Reading a nanobody interface on a winged helix protein

A tryptophan sits on one helix of this target, offering a broad aromatic face to whatever settles against it. The target is a winged helix-turn-helix domain-containing protein from an unclassified Nocardioides, possibly just one domain of it, and the binder is a nanobody. Every structure here is a prediction, and every effect on binding is judged from computation rather than measured.

Target sequence: MIEVQDVRLDPDGRRAWRGEEEITFSRKEFDLVHALIARAGDIVTREELMRDVWHASFWTSSKTIDVHLGWVRRKLGDDSRRPHLISTIRGKGLRFETR

Starting nanobody: QVQLQESGGGLVQPGGSLRLSCAASGSTSGINMMGWYRQAPGKQRELVAAIAGGTDIYYADSVKGRFTISRDNAKNTVYLQMNSLKPEDTAVYYCTAEDDDTNPDYWGQGTQVTVSS

Predicted complex (target, then binder):
């Protein structure tokens, strides 16, 4: 069980919660959140996410990350313009915030 | 396993239209997203359009207003209606599907779209 802020993730059971509410993620959405929350406070690069979540080669555009992040933010109730859970770090990657 | 089969590519004049289809067969119950990438010579594959859950739709800025993605869940088939085609739309178009059970994602073999006078 990984818990950061009021988000809890069970990697073995593939279950997630925001506060008391269980959140249903697709496989990619879960794997994206898992990759970020396991390294909360650190930047996870887009290259790492394409490799580790999408198992994709370098020649595939990373835009799918942004598409899935938008869906994740909606399910978590995170504001894409002023996110409190997952930040986009321009030119670097994504970060699950610890505060 | 899932197999994806594209159809509908071809040669068309600028301003013309094509409709691409991608049928999924096999163990399709776990598919949660289908979409289209394209790859022009010397470029990365780019995501053109994607549809998940029937209402979660993405379009690349370069195709908004011209392309429409739709899905027939009963047939496990996704469509890409491509209108007002331009020479820069020339590419191999690949169907892709994301599945709850499998990594990596599924890919079709690709269908060539050529927009030329």
């Amino acid at each position: 069980m990984i818990e950061v802020q009021d988000v809890r993730l069970d990697p073995d059971g593939r279950r997630a919660w925001r506060g008391e509410e269980e959140i249903t993620f697709s496989r990619k959405e879960f794997d994206l959140v898992h990759a970020l929350i396991a390294r909360a406070g650190d930047i996870v690069t887009r290259e790492e996410l394409m490799r580790d979540v999408w198992h994709a080669s370098f020649w595939t555009s990373s835009k799918t990350i942004d598409v899935h992040l938008g869906w994740v933010r909606r399910k978590l109730g995170d504001d894409s313009r002023r996110p409190h859970l997952i930040s986009t770090i321009r030119g670097k990657g994504l970060r699950f915030e610890t505060r | 396993q899932v197999q994806l089969q594209e159809s509908g590519g071809g040669l068309v004049q600028p301003g013309g239209s094509l409709r691409l289809s991608c049928a999924a067969s096999g163990s399709t119950s776990g598919i949660n997203m289908m979409g289209w990438y394209r790859q022009a010579p010397g470029k990365q594959r780019e995501l053109v359009a994607a549809i998940a859950g029937g209402t979660d739709i993405y379009y690349a800025d370069s195709v908004k207003g011209r392309f429409t993605i739709s899905r027939d869940n009963a047939k496990n088939t996704v469509y890409l209606q491509m209108n007002s085609l331009k020479p820069e739309d020339t590419a191999v178009y690949y169907c892709t599907a994301e599945d709850d059970d499998t990594n990596p994602d599924y890919w079709g073999q690709g269908t060539q779209v050529t927009v030329s006078s």

Numbering runs sequentially along each chain, without an antibody numbering scheme. The tryptophan is the target's W71, and the nanobody's CDR1 and CDR2 loops meet it. CDR3 lies by the target's basic R27 and K28, while the framework runs along the target loop from F58 to S61. Each variant is built on the current lead and compared with it.

The first variant combines M33->F in CDR1 with T102->Y in CDR3, and is predicted to strengthen binding. M33 rests against the target's W71, whereas F33 reaches H68 as well, plausibly because a flat ring suits these aromatic neighbors. Position 102 only grazes the target's R27 before and after, and the binder's D100 gains contact with S26. Neither substitution is tested alone, so the credit stays with the pair, and both go into the current lead.

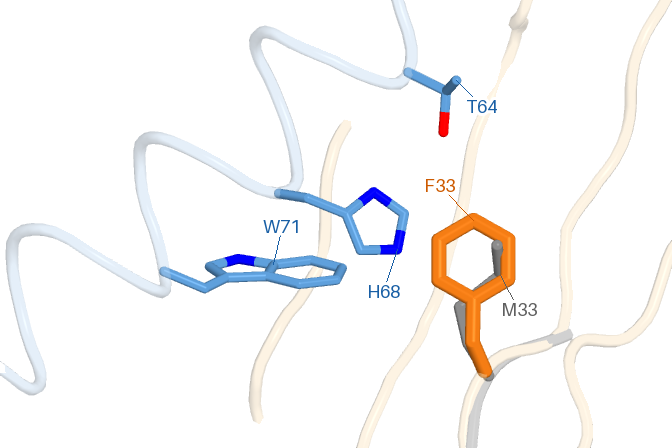
M33->F beside target T64, H68 and W71, with the old side chain gray, the new one orange and target residues blue. In every panel, a dashed line is a polar contact in that particular model; the discussion ignores those that don't recur across predictions.

With E98->K in CDR3, predicted affinity is far lower. E98 lies against the target's K28 and hydrogen bonds to W54 and H68, while the lysine variant cannot be placed reliably on the target. The likely trouble is that lysine cannot accept those hydrogen bonds and brings a positive charge up to K28.

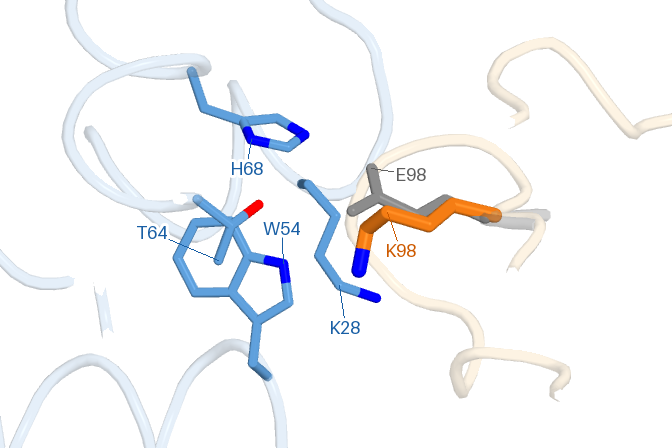
E98->K, laid onto the earlier design's pose, with target K28, W54, T64 and H68.

D56->Y in CDR2 underperforms in silico. The aspartate touches the target's W71 and forms a salt bridge with R74. Tyrosine contacts both but has no charge to offer the arginine, and its ring apparently does not make up the difference.

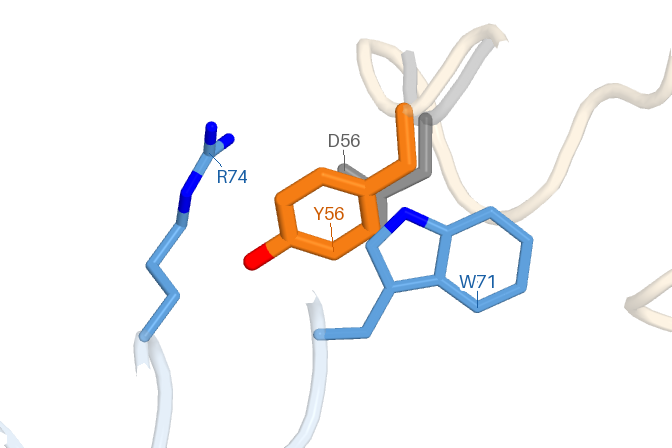
D56->Y with target W71 and R74.

Nearby in CDR2, Y58->K is predicted to weaken binding sharply. The tyrosine lies across the target's K63 and V67, and with lysine the model finds no convincing arrangement of the complex. Repulsion from K63 is a reasonable suspect.

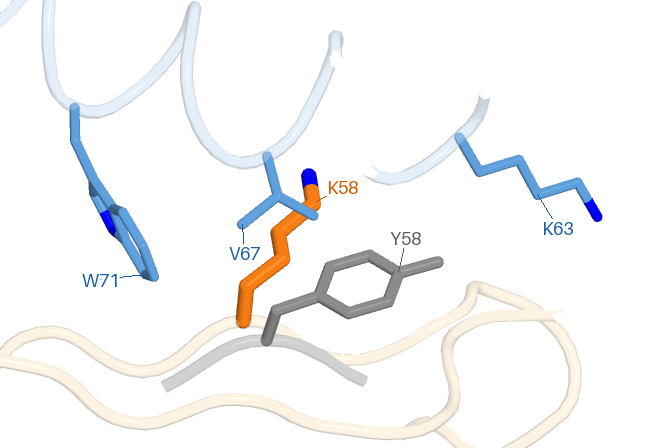
Y58->K with target K63, V67 and W71.

D100->G in CDR3 scores far below the current lead. D100 sits against the target's S26 and hydrogen bonds to the backbone of R27, but glycine keeps only a faint contact with R27. Removing the side chain probably unhooks this part of the loop, and may also leave it more flexible.

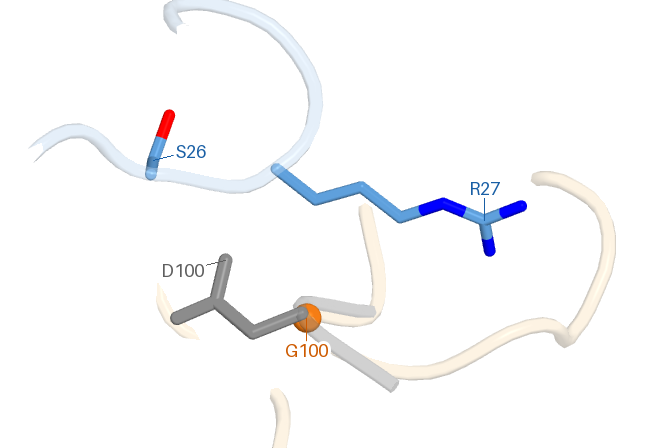
D100->G with target S26 and R27.

Pairing D100->S with D101->N, both in CDR3, gives a lower predicted affinity. Serine loses the aspartate's hold on the target's S26 and the R27 backbone, perhaps for lack of reach. Position 101 stays at the fringe of R27, and the binder's N103 gains a hydrogen bond to H55. The lost backbone bond is a plausible cause, though the effects of the two substitutions cannot be separated.

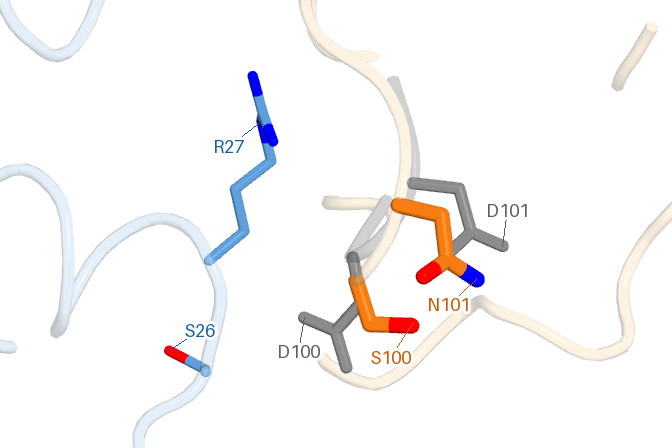
D100->S and D101->N with target S26 and R27.

Y58->D in CDR2 leaves predicted binding about the same. Aspartate replaces the ring's contact with the target's K63 by a salt bridge and still touches V67. Elsewhere, the binder's L47 gains contact with K63 and its N103 slips away from R27. Taken with the lysine result, this suggests that the ring is replaceable and that the sign of the charge matters. The current lead keeps Y58.

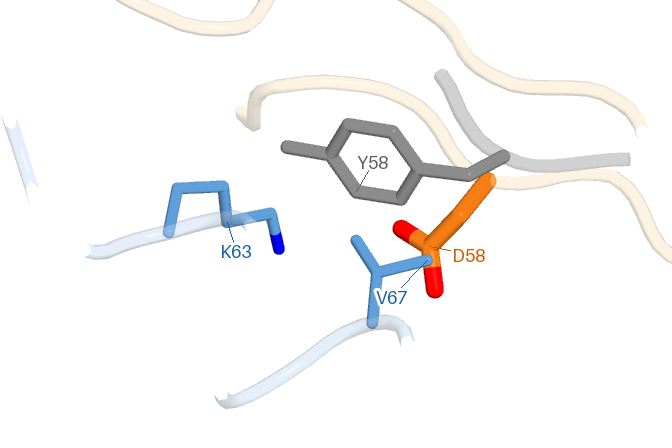
Y58->D with target K63 and V67.

A52->Q, also in CDR2, outperforms the current lead in silico. Alanine contacts only the target's W71. Glutamine keeps that contact and extends its amide to hydrogen bond with E29, so the gain probably comes from reaching a polar partner beside the tryptophan. Q52 is carried forward.

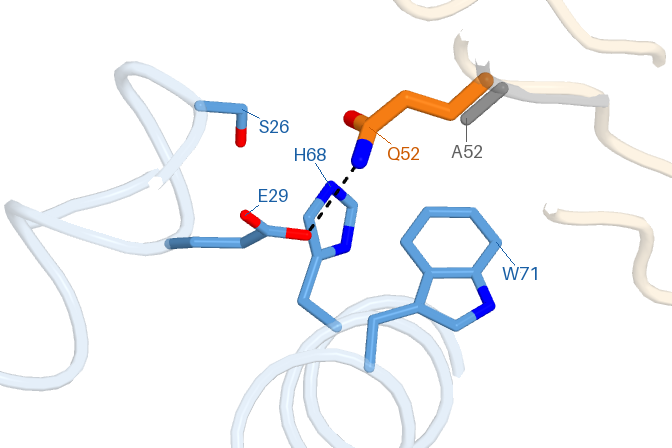
A52->Q with target S26, E29, H68 and W71.

At the same position, Q52->F is predicted to weaken binding greatly. Glutamine's contacts with the target's E29 and W71 give way to a complex with no dependable pose. Phenylalanine cannot hydrogen bond to E29, but neither can alanine, so the bulk of a rigid ring is the likelier problem.

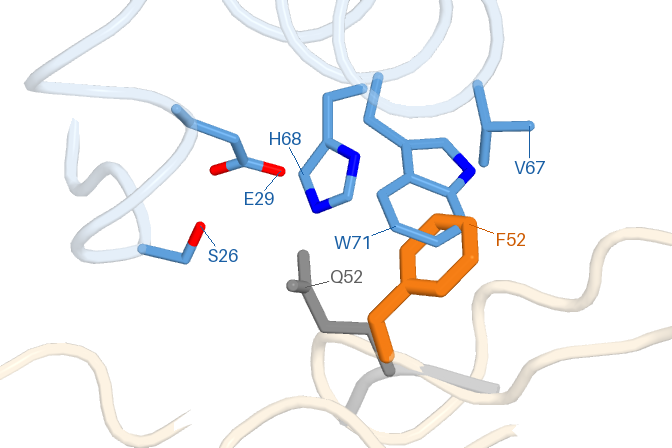
Q52->F, laid onto the earlier design's pose, with target S26, E29, V67, H68 and W71.

N103->W in CDR3 scores below the current lead. By this stage the asparagine hydrogen bonds to the target's R27 and K28. Tryptophan leans on R27 and H55 without making those bonds, which seems a poor exchange on such a charged surface.

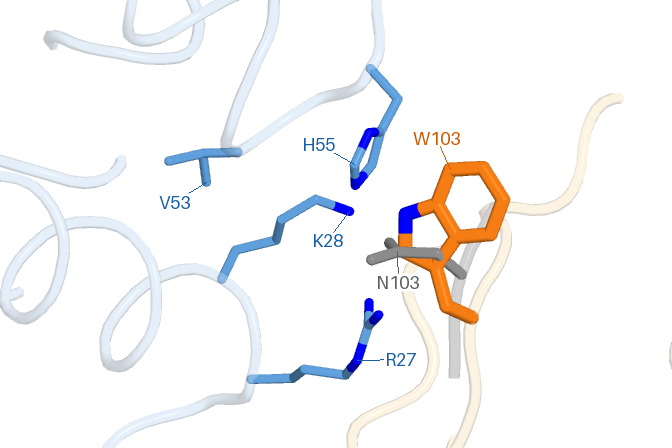
N103->W with target R27, K28, V53 and H55.

For N103->D, predicted affinity is higher. Aspartate is almost the same shape as asparagine, but turns the hydrogen bonds with the target's R27 and K28 into salt bridges and also hydrogen bonds to H55. It comes close to the target's negative D31, a cost that the attractions appear to outweigh. D103 joins the current lead.

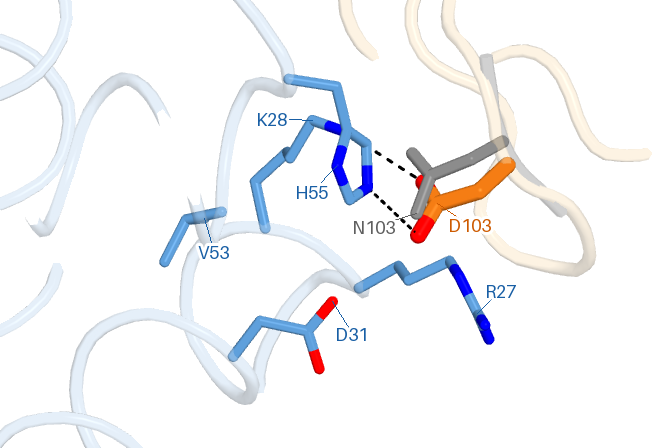
N103->D with target R27, K28, D31, V53 and H55.

E98->I in CDR3 is predicted to weaken binding. Isoleucine still touches the target's K28 but gives up glutamate's hydrogen bonds to W54 and H68. The penalty is smaller than with lysine, consistent with losing useful polar contacts without adding repulsion.

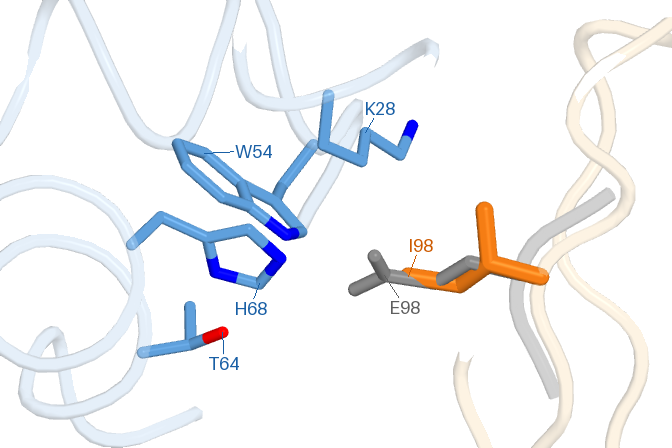
E98->I with target K28, W54, T64 and H68.

D100->T in CDR3 underperforms in silico by a wide margin. Like glycine and serine, threonine only brushes the target's R27, losing the backbone hydrogen bond and the contact with S26. Its short, branched side chain presumably cannot put a hydrogen bond acceptor where aspartate does.

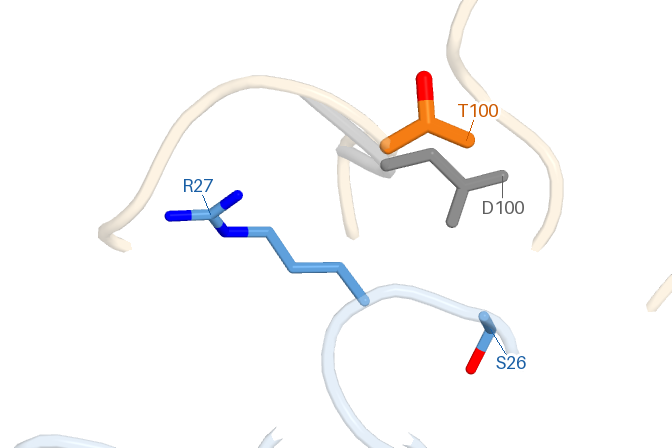
D100->T with target S26 and R27.

In CDR1, F33->Y scores about level with the current lead. Either ring rests against the target's H68 and W71, and the added hydroxyl finds no hydrogen bond partner on the target. F33 stays.

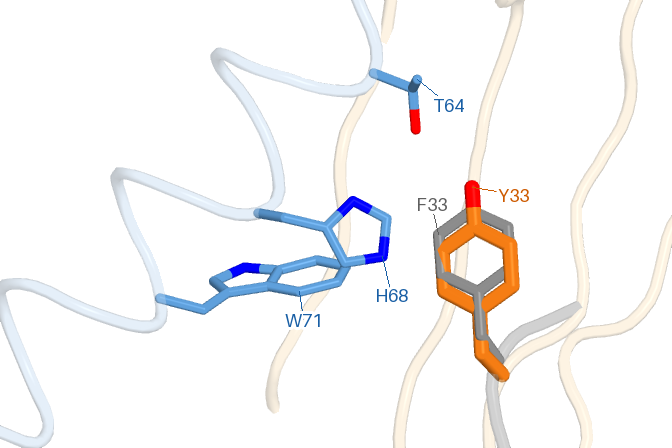
F33->Y with target T64, H68 and W71.

Predicted affinity is essentially unchanged by D100->Q in CDR3. Glutamine preserves both the contact with the target's S26 and the hydrogen bond to the R27 backbone. The binder's D101 also gains a backbone hydrogen bond with R27, and its D103 settles against H55. Since glutamine is neutral, making the bond seems to matter more at position 100 than carrying a charge. The current lead retains D100.

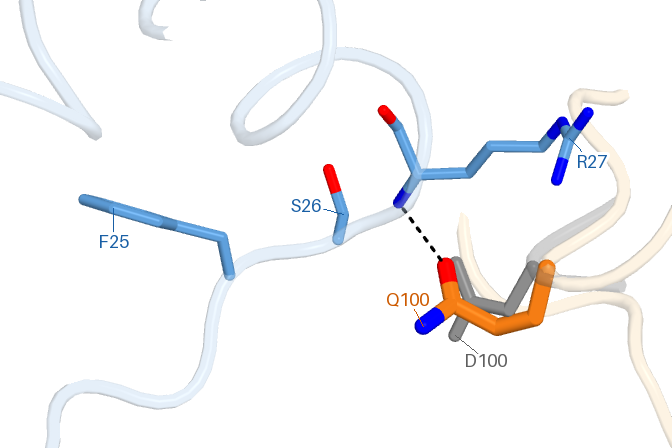
D100->Q with target F25, S26 and R27.

Together, N32->S in CDR1 and D99->G in CDR3 score far below the current lead. Position 32 loses a marginal contact with the target's S26, and position 99 skims R27 either way. The larger changes are elsewhere: the binder's D100 loses its bond to the R27 backbone, and D103 loses its salt bridge with K28, though it gains a backbone hydrogen bond with R27 and moves clear of D31. This looks like a rearranged CDR3, but the drop cannot be assigned to one substitution.

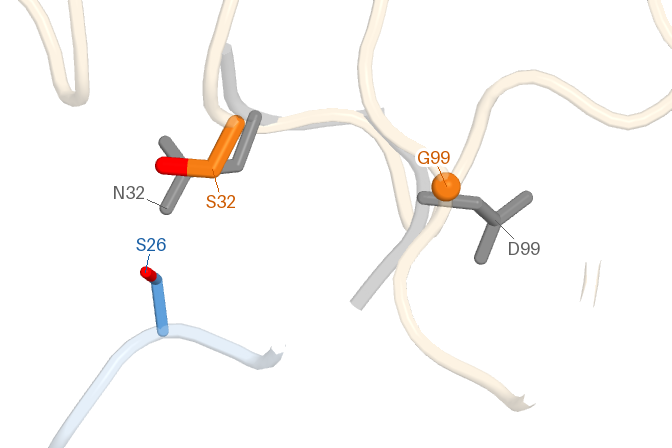
N32->S and D99->G with target S26.

D99->T alone is predicted to weaken binding. Neither residue does more than graze the target's R27, so direct contacts do not explain the result. Again D100 loses its backbone bond and D103 parts from K28 and D31, while the binder's D101 and Y102 pick up contacts with R27. D99 may therefore help hold CDR3 in a shape that lets its neighbors reach their partners.

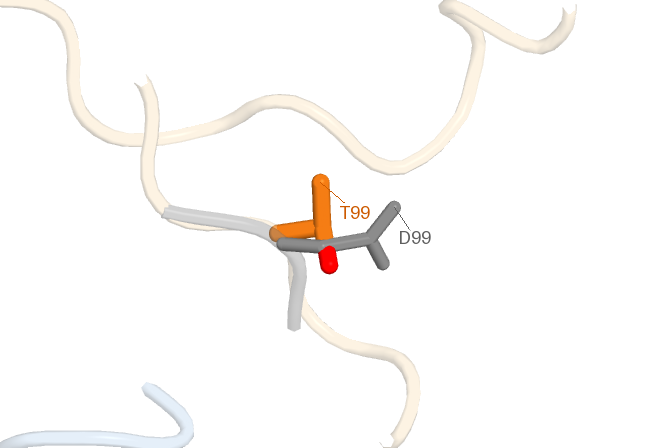
D99->T, with no target residue close enough to be drawn.

The best design overall carries M33->F, A52->Q, T102->Y and N103->D. It scores far above the starting nanobody, and its interface is predicted with confidence.

Final nanobody: QVQLQESGGGLVQPGGSLRLSCAASGSTSGINFMGWYRQAPGKQRELVAAIQGGTDIYYADSVKGRFTISRDNAKNTVYLQMNSLKPEDTAVYYCTAEDDDYDPDYWGQGTQVTVSS

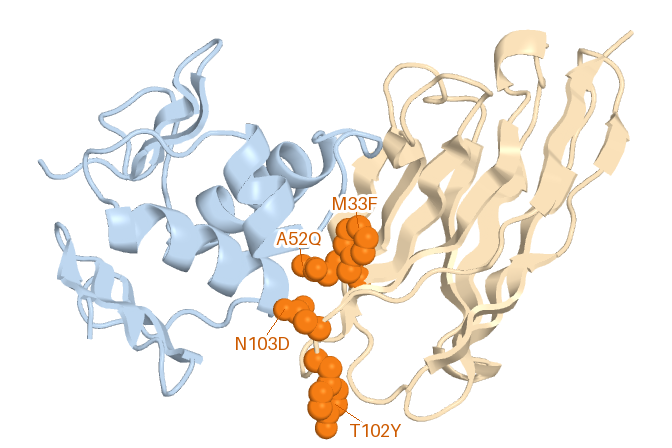
The whole final complex, with the target pale blue, the binder pale orange and the side chains that differ from the start as orange spheres.

Around the target's W71, the predictions favor an aromatic ring at binder position 33, a glutamine at 52 that reaches E29, and an aspartate at 56 to pair with R74. Position 58, facing K63 and V67, takes tyrosine or aspartate about equally well. The binder's framework residues Y37, Q44, R45 and L47 contact the target from F58 to T64, but are never varied, so their preferences remain open.

Along the target's R27 and K28, the predictions favor an acidic, hydrogen bonding CDR3. That means glutamate at 98 for W54 and H68, aspartate or glutamine at 100 for the R27 backbone, and aspartate at 103 for the basic side chains, alongside the untested D105 salt bridge to K28. D99 is worth keeping despite its slight contact. The choices to avoid, by these predictions, are lysine at 58 or 98, glycine or short hydroxyl side chains at 100, and rings or greasy side chains in place of the polar contacts at 52, 56, 98 and 103.